User: The target is the NIF system FeS cluster assembly NifU N-terminal domain-containing protein from Pseudomonadota.

Target sequence: MKELYQKNLLRLAANAVGDGQMENPDAEETLDNPTCGDRITIQVRVKDGAITDLKHQNRSCMLCQAAASLIGENAMGRELEEIASTRNNLQSMLQGEAVQATSDWKDIEFFNVVASHKSRHHCVLLPFDALIKALEAAKMKA

Starting minibinder: WRRVLRRIIRSLRRAIRRERVGYIRYNLEYALGLFERARSRAEMREIVELMIEKGYRRYFERFDVN

The predicted pose of the binder on its target:
Amino acid sequence: MKELYQKNLLRLAANAVGDGQMENPDAEETLDNPTCGDRITIQVRVKDGAITDLKHQNRSCMLCQAAASLIGENAMGRELEEIASTRNNLQSMLQGEAVQATSDWKDIEFFNVVASHKSRHHCVLLPFDALIKALEAAKMKA
Amino acid sequence: WRRVLRRIIRSLRRAIRRERVGYIRYNLEYALGLFERARSRAEMREIVELMIEKGYRRYFERFDVN
């Protein structure tokens, strides 16, 4: 039986790593999904291409909240290319494809249960897309 | 504890039917799924505590889960 409802995902969302606001971010991006009402804002500070600070605020389903917390746990010090690679690997895993795992991201395996719930894939990916867009904007300002 | 659990489940099902904000309804459905699988008072209490931490206190505050 495939169980979408996992206490690990609820606990990850409740930890809310990175929840908050940042003064004077290098970039800020807000994305939403009008179909389900999810909205997330990502704020970053970047030095030499690497994330030095990250905050997020969201009004979203539990899965989006959990994904934002996953990013909060793992994204510090990483660069745009690695964030984009991780997002694409996660998308491929959700679609049932064999992929090289990004096994050094803490807790990312908790999202394996979402693969069989295609309507929720977007909830998991939205925070990554917002972060990538913010990092692209920060790169253009450099 | 099973009696309190059944009351929580019934209350959540009612709240879900009335909720029009999509992400809120989804989050209540998520909690309902966890409660339907709970096998102890401690599991029930943990789910309640996490949901309260996420801002859903008004759905759970009238139930004694201790």

All structures and binding effects here are computed and would need experiments to confirm them.

What does E53R do in the first round?

Expert: It is predicted to strengthen binding and becomes the baseline. On binder helix 3, E53 only grazes target A14, whereas arginine rests against it, as binder L50 now does too. The longer side chain probably covers this small residue better.

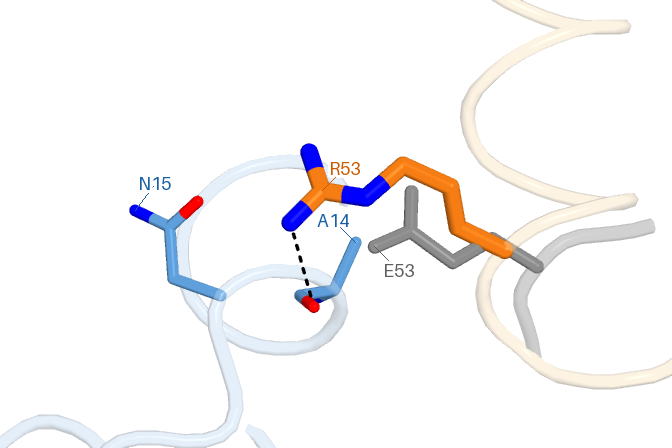
E53R near target A14 and N15, with the old side chain gray, the new one orange and target residues blue. Only one of the repeated predictions is pictured each time, with dashes for its possible hydrogen bonds; a bond that most other predictions lack is treated as absent in the text.

User: What about E46R+L50Q+R53N?

Expert: This comes out far behind in the prediction. In the baseline, E46 forms salt bridges with target K7 and R11, L50 lies against L10, R11 and A14, and R53 meets A14. The variant cannot be placed reliably, so its contacts are unknown. Charge repulsion at position 46 is plausible, but that replacement is not isolated.

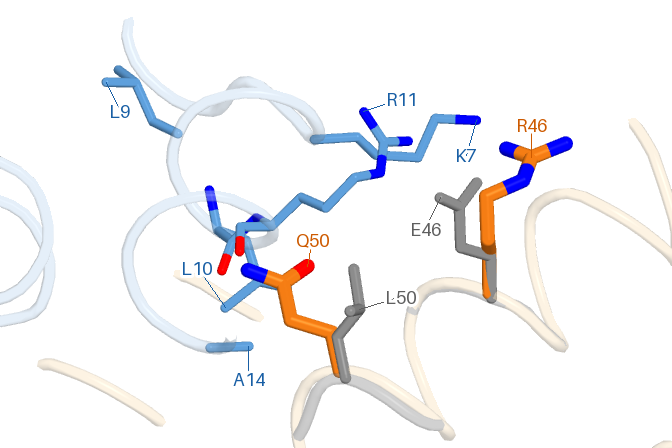
L50Q and E46R overlaid on the earlier pose, near target K7, L10, R11 and A14.

User: And I47Q?

Expert: Predicted affinity is lower. I47, on helix 3, brushes target K7 and L10, while glutamine makes no lasting contact. Even a marginal nonpolar contact may be useful here.

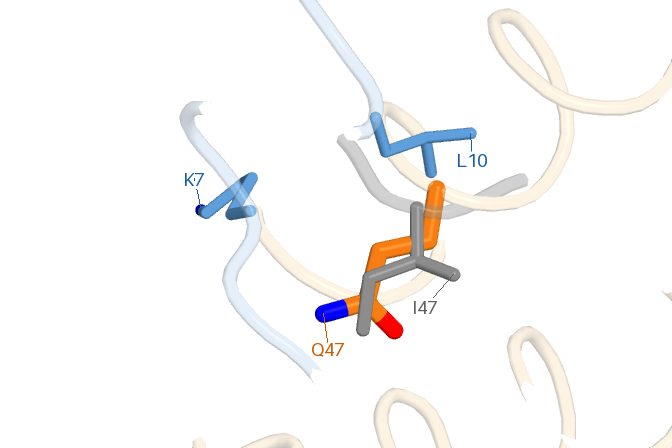
I47Q beside target K7 and L10.

User: How does Y26F fare?

Expert: Predicted binding is much stronger, making this the baseline. On helix 2, tyrosine contacts target C61 and R120; phenylalanine keeps both and also reaches L4 and L63. Removing the hydroxyl probably lets the ring settle between these leucines without burying a polar group.

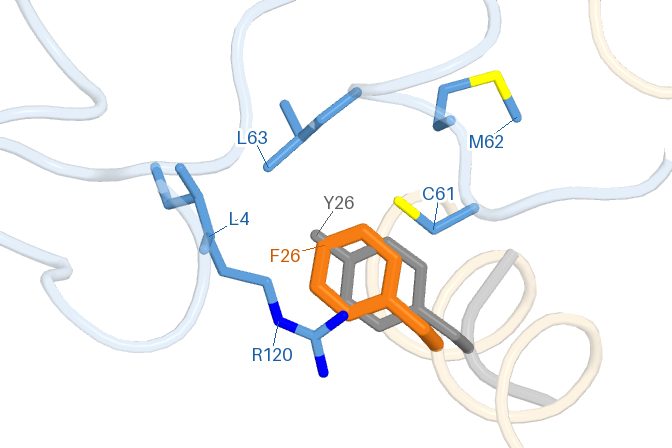
Y26F among target L4, C61, L63 and R120.

User: What happens with F26L+G33E+E43S?

Expert: The combination is far inferior by the score. Leucine touches target C36 and C61, giving up the ring's contacts with L4, L63 and R120, and binder Y30 also loses target L4. E33 grazes target Q6 where glycine grazed Y5. On helix 3, S43 trades a salt bridge with target K7 for hydrogen bonds to E3 and K7. Lost nonpolar packing is a likely cause, though any of the three could contribute.

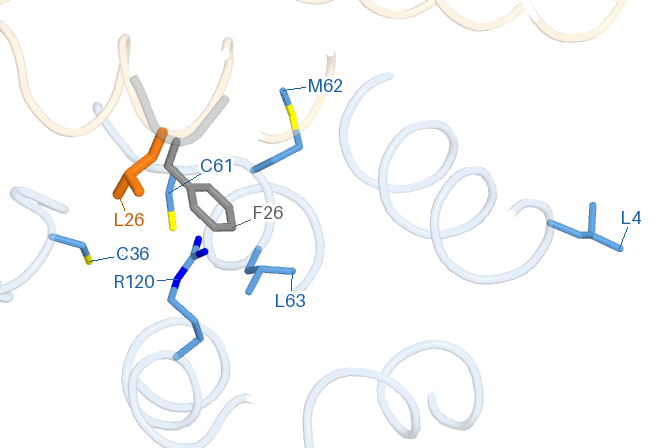
F26L with target L4, C36, C61, L63 and R120.

User: What does R53W do?

Expert: It is predicted to weaken binding greatly. Both side chains lie against target A14, and both residues hydrogen-bond to its backbone, so the contacts do not explain the drop.

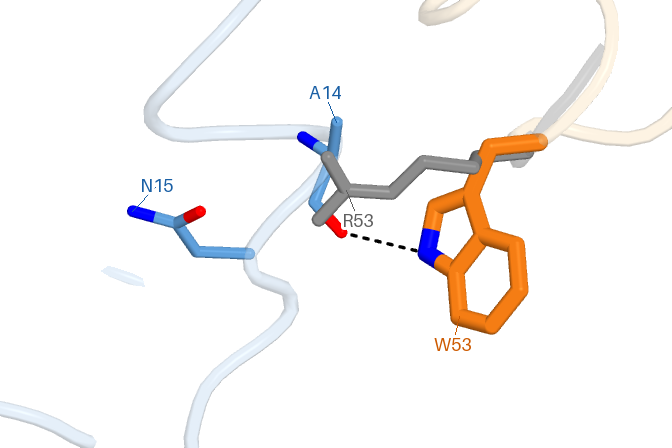
R53W beside target A14 and N15.

User: And R62K?

Expert: The prediction is essentially unchanged, and the baseline keeps R62. Neither residue at this binder loop position stays in contact with the target, and both are positively charged.

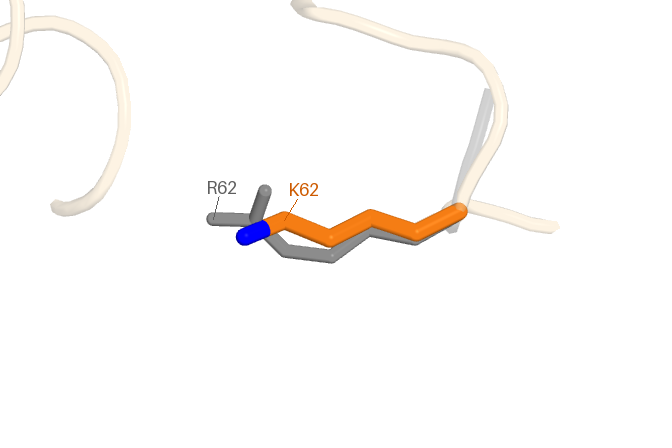
R62K, with no target residue close enough to draw.

User: How does the round with F35L+R53K+K54R go?

Expert: It comes out ahead in the prediction, and all three replacements enter the baseline. Position 35, on helix 2, has no lasting target contact either way. K53 still meets target A14, and R54 preserves the contacts with A13 and A14 and the hydrogen bond to Q65, though both positions lose hydrogen bonds to the target backbone. Binder M51 gains target M62, while binder E46 loses K7. The added methionine packing may help, but no single replacement can take the credit.

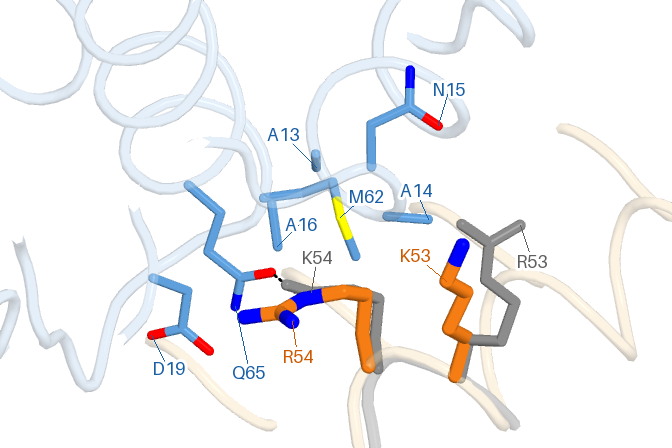
K54R and R53K near target A13, A14, M62 and Q65.

User: What about Y23M+I47Y+L50E?

Expert: Predicted binding is weaker. On helix 2, M23 keeps target R59 and S60 but loses C61. Y47 reaches target L10 as well as K7, while binder M51 loses L10. E50 has the same neighbors as leucine, putting a charge beside target L10. Either that charge or the missing ring at 23 could be costly, but the effects cannot be separated.

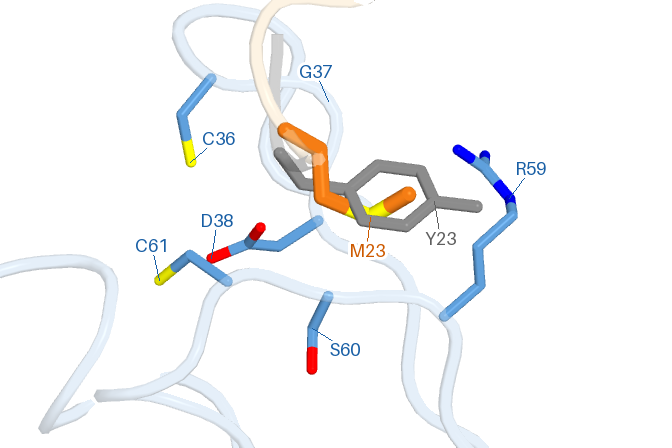
Y23M near target R59, S60 and C61.

User: And G33L+L34W+R37Q?

Expert: This is far inferior by the score. On the baseline's helix 2, G33 skims target Y5, L34 nestles among Y5, Q6, K7 and L10, and R37 forms a salt bridge with E3 and a hydrogen bond to the Y5 backbone. No dependable bound arrangement emerges for the variant, so crowding and the removed charge are only possible explanations.

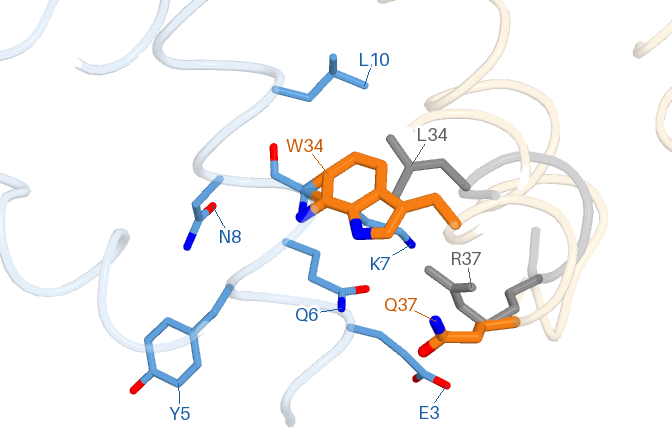
L34W and R37Q with target E3, Y5, Q6, K7 and L10.

User: What comes of F26N+Y30M+K53R?

Expert: Predicted affinity is lower. N26 makes only glancing contacts where phenylalanine was well packed. On helix 2, Y30 hydrogen-bonds to the target backbone at L4 and Q6 and lies against L4, Y5 and M62. Methionine gives up those bonds but contacts Y5, L9, L10 and M62. Position 53 stays against target A14. New contacts elsewhere, including binder R54 and Y56 with target M62, may partly offset the losses.

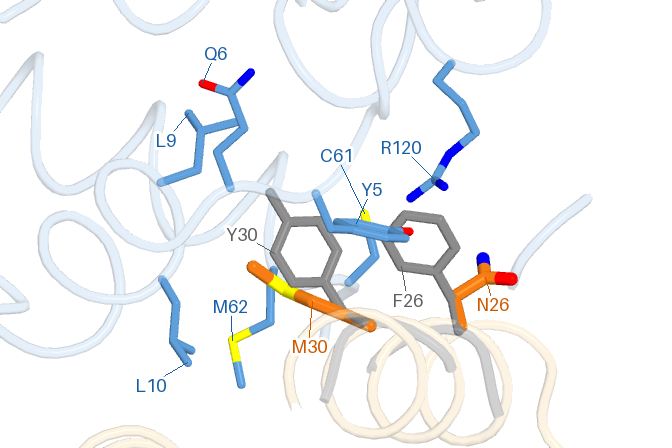
Y30M and F26N among target Y5, L9, L10, C61, M62 and R120.

User: What does Y30L do alone?

Expert: It falls far behind in the prediction. Leucine retains only target M62, losing the packing with L4 and Y5 and both backbone hydrogen bonds. It apparently supplies neither tyrosine's reach and polar tip nor the alternative packing seen with methionine.

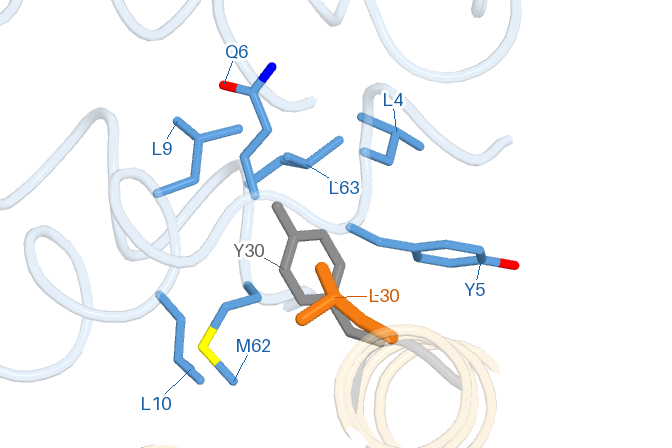
Y30L near target L4, Y5, Q6 and M62.

User: And F26N by itself?

Expert: This replacement is predicted to weaken binding. Phenylalanine fits against target L4, C61, L63 and R120, whereas asparagine merely brushes C36, C61 and R120. A small polar side chain seems poorly suited to this largely nonpolar patch.

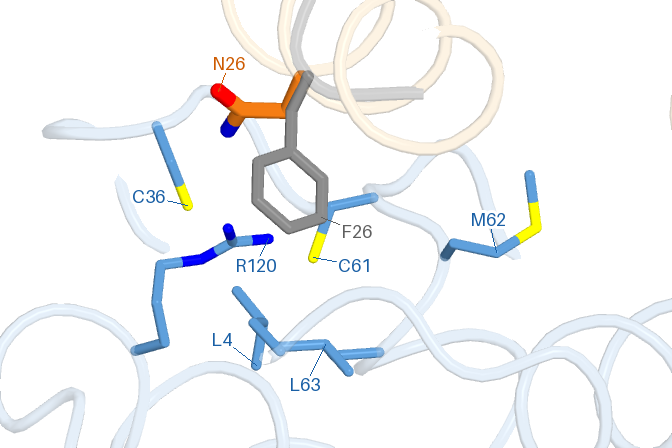
F26N with target L4, C36, C61, L63 and R120.

User: How does L50K compare?

Expert: Predicted affinity is about level, so L50 stays. Lysine keeps target L10 and A14 but loses R11, and binder I47 takes over from M51 in touching target L10. Lysine's long hydrocarbon stem can probably stand in for leucine.

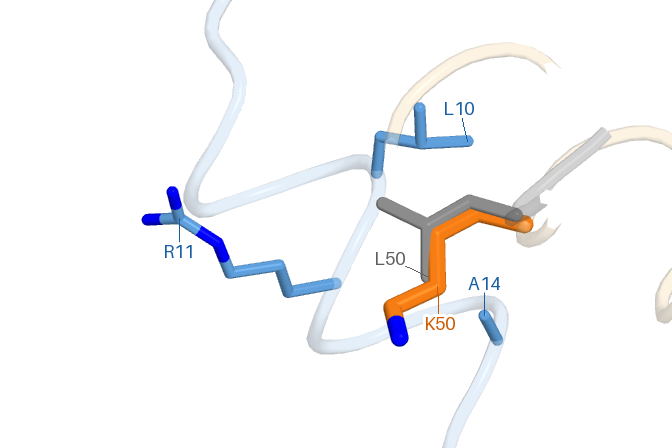
L50K beside target L10, R11 and A14.

User: What about L34W alone?

Expert: Predicted binding is much weaker. Like leucine, tryptophan contacts target Y5, Q6, K7 and L10. However, binder R37 loses its hydrogen bond to the target Y5 backbone, and binder E43 its salt bridge with K7. The bulky ring may be displacing neighboring interactions.

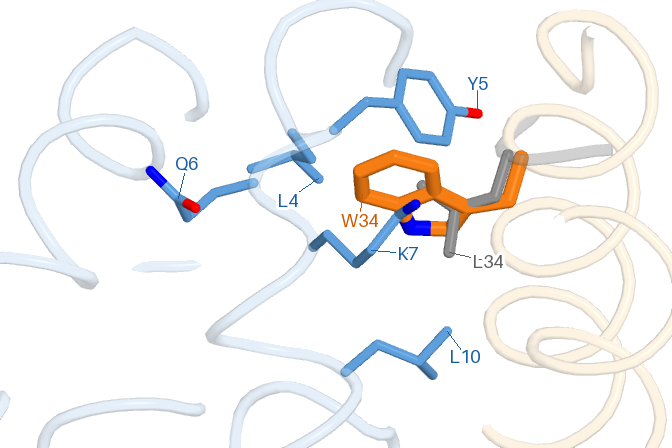
L34W among target Y5, Q6, K7 and L10.

User: And L34E?

Expert: Predicted affinity is far lower. Glutamate keeps target Y5, Q6 and K7 and adds a hydrogen bond to the Q6 backbone, but loses L10. Binder Y30, E43 and M51 also lose packing against target L4, K7 and L10, respectively. The new bond probably cannot repay the cost of a charge in this nonpolar spot.

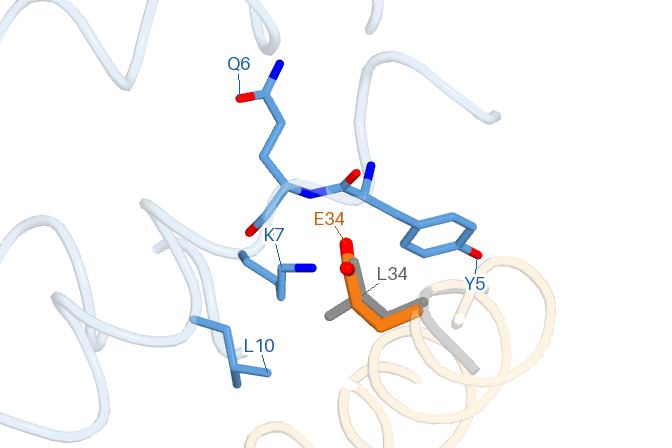
L34E among target Y5, Q6, K7 and L10.

User: Which design is best overall?

Expert: The baseline from round eight, which carries Y26F+F35L+E53K+K54R and is far superior to the start by the score. Its interface is modelled with confidence.

Final sequence: WRRVLRRIIRSLRRAIRRERVGYIRFNLEYALGLLERARSRAEMREIVELMIKRGYRRYFERFDVN

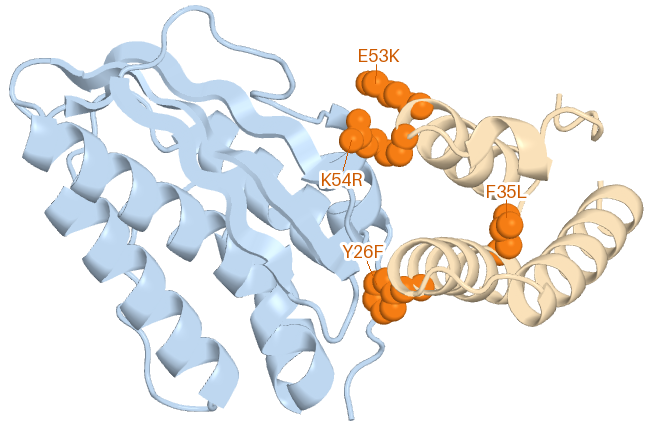
The final complex, with the target pale blue, the binder pale orange and side chains that differ from the start as orange spheres.

User: What does this target want from a binder?

Expert: The predictions favor three anchors on binder helix 2. Position 26 prefers phenylalanine, a ring without a hydroxyl, against target L4, C61, L63 and R120. Position 30 favors tyrosine, which both packs and bonds to the target backbone. Position 34 suits a medium-sized nonpolar residue, leucine, beside target Y5 and L10. Binder Y23, N27 and R37 add contacts whose individual value is untested.

On helix 3, the favored design pairs acidic E43 and E46 with target K7 and R11, sets nonpolar I47, L50 and M51 around target K7, L10 and M62, and places long basic side chains at 53 and 54 over target A14. Position 50 also tolerates lysine.

The predictions argue against asparagine at 26, leucine at 30, tryptophan or glutamate at 34, glutamine at 47 and tryptophan at 53.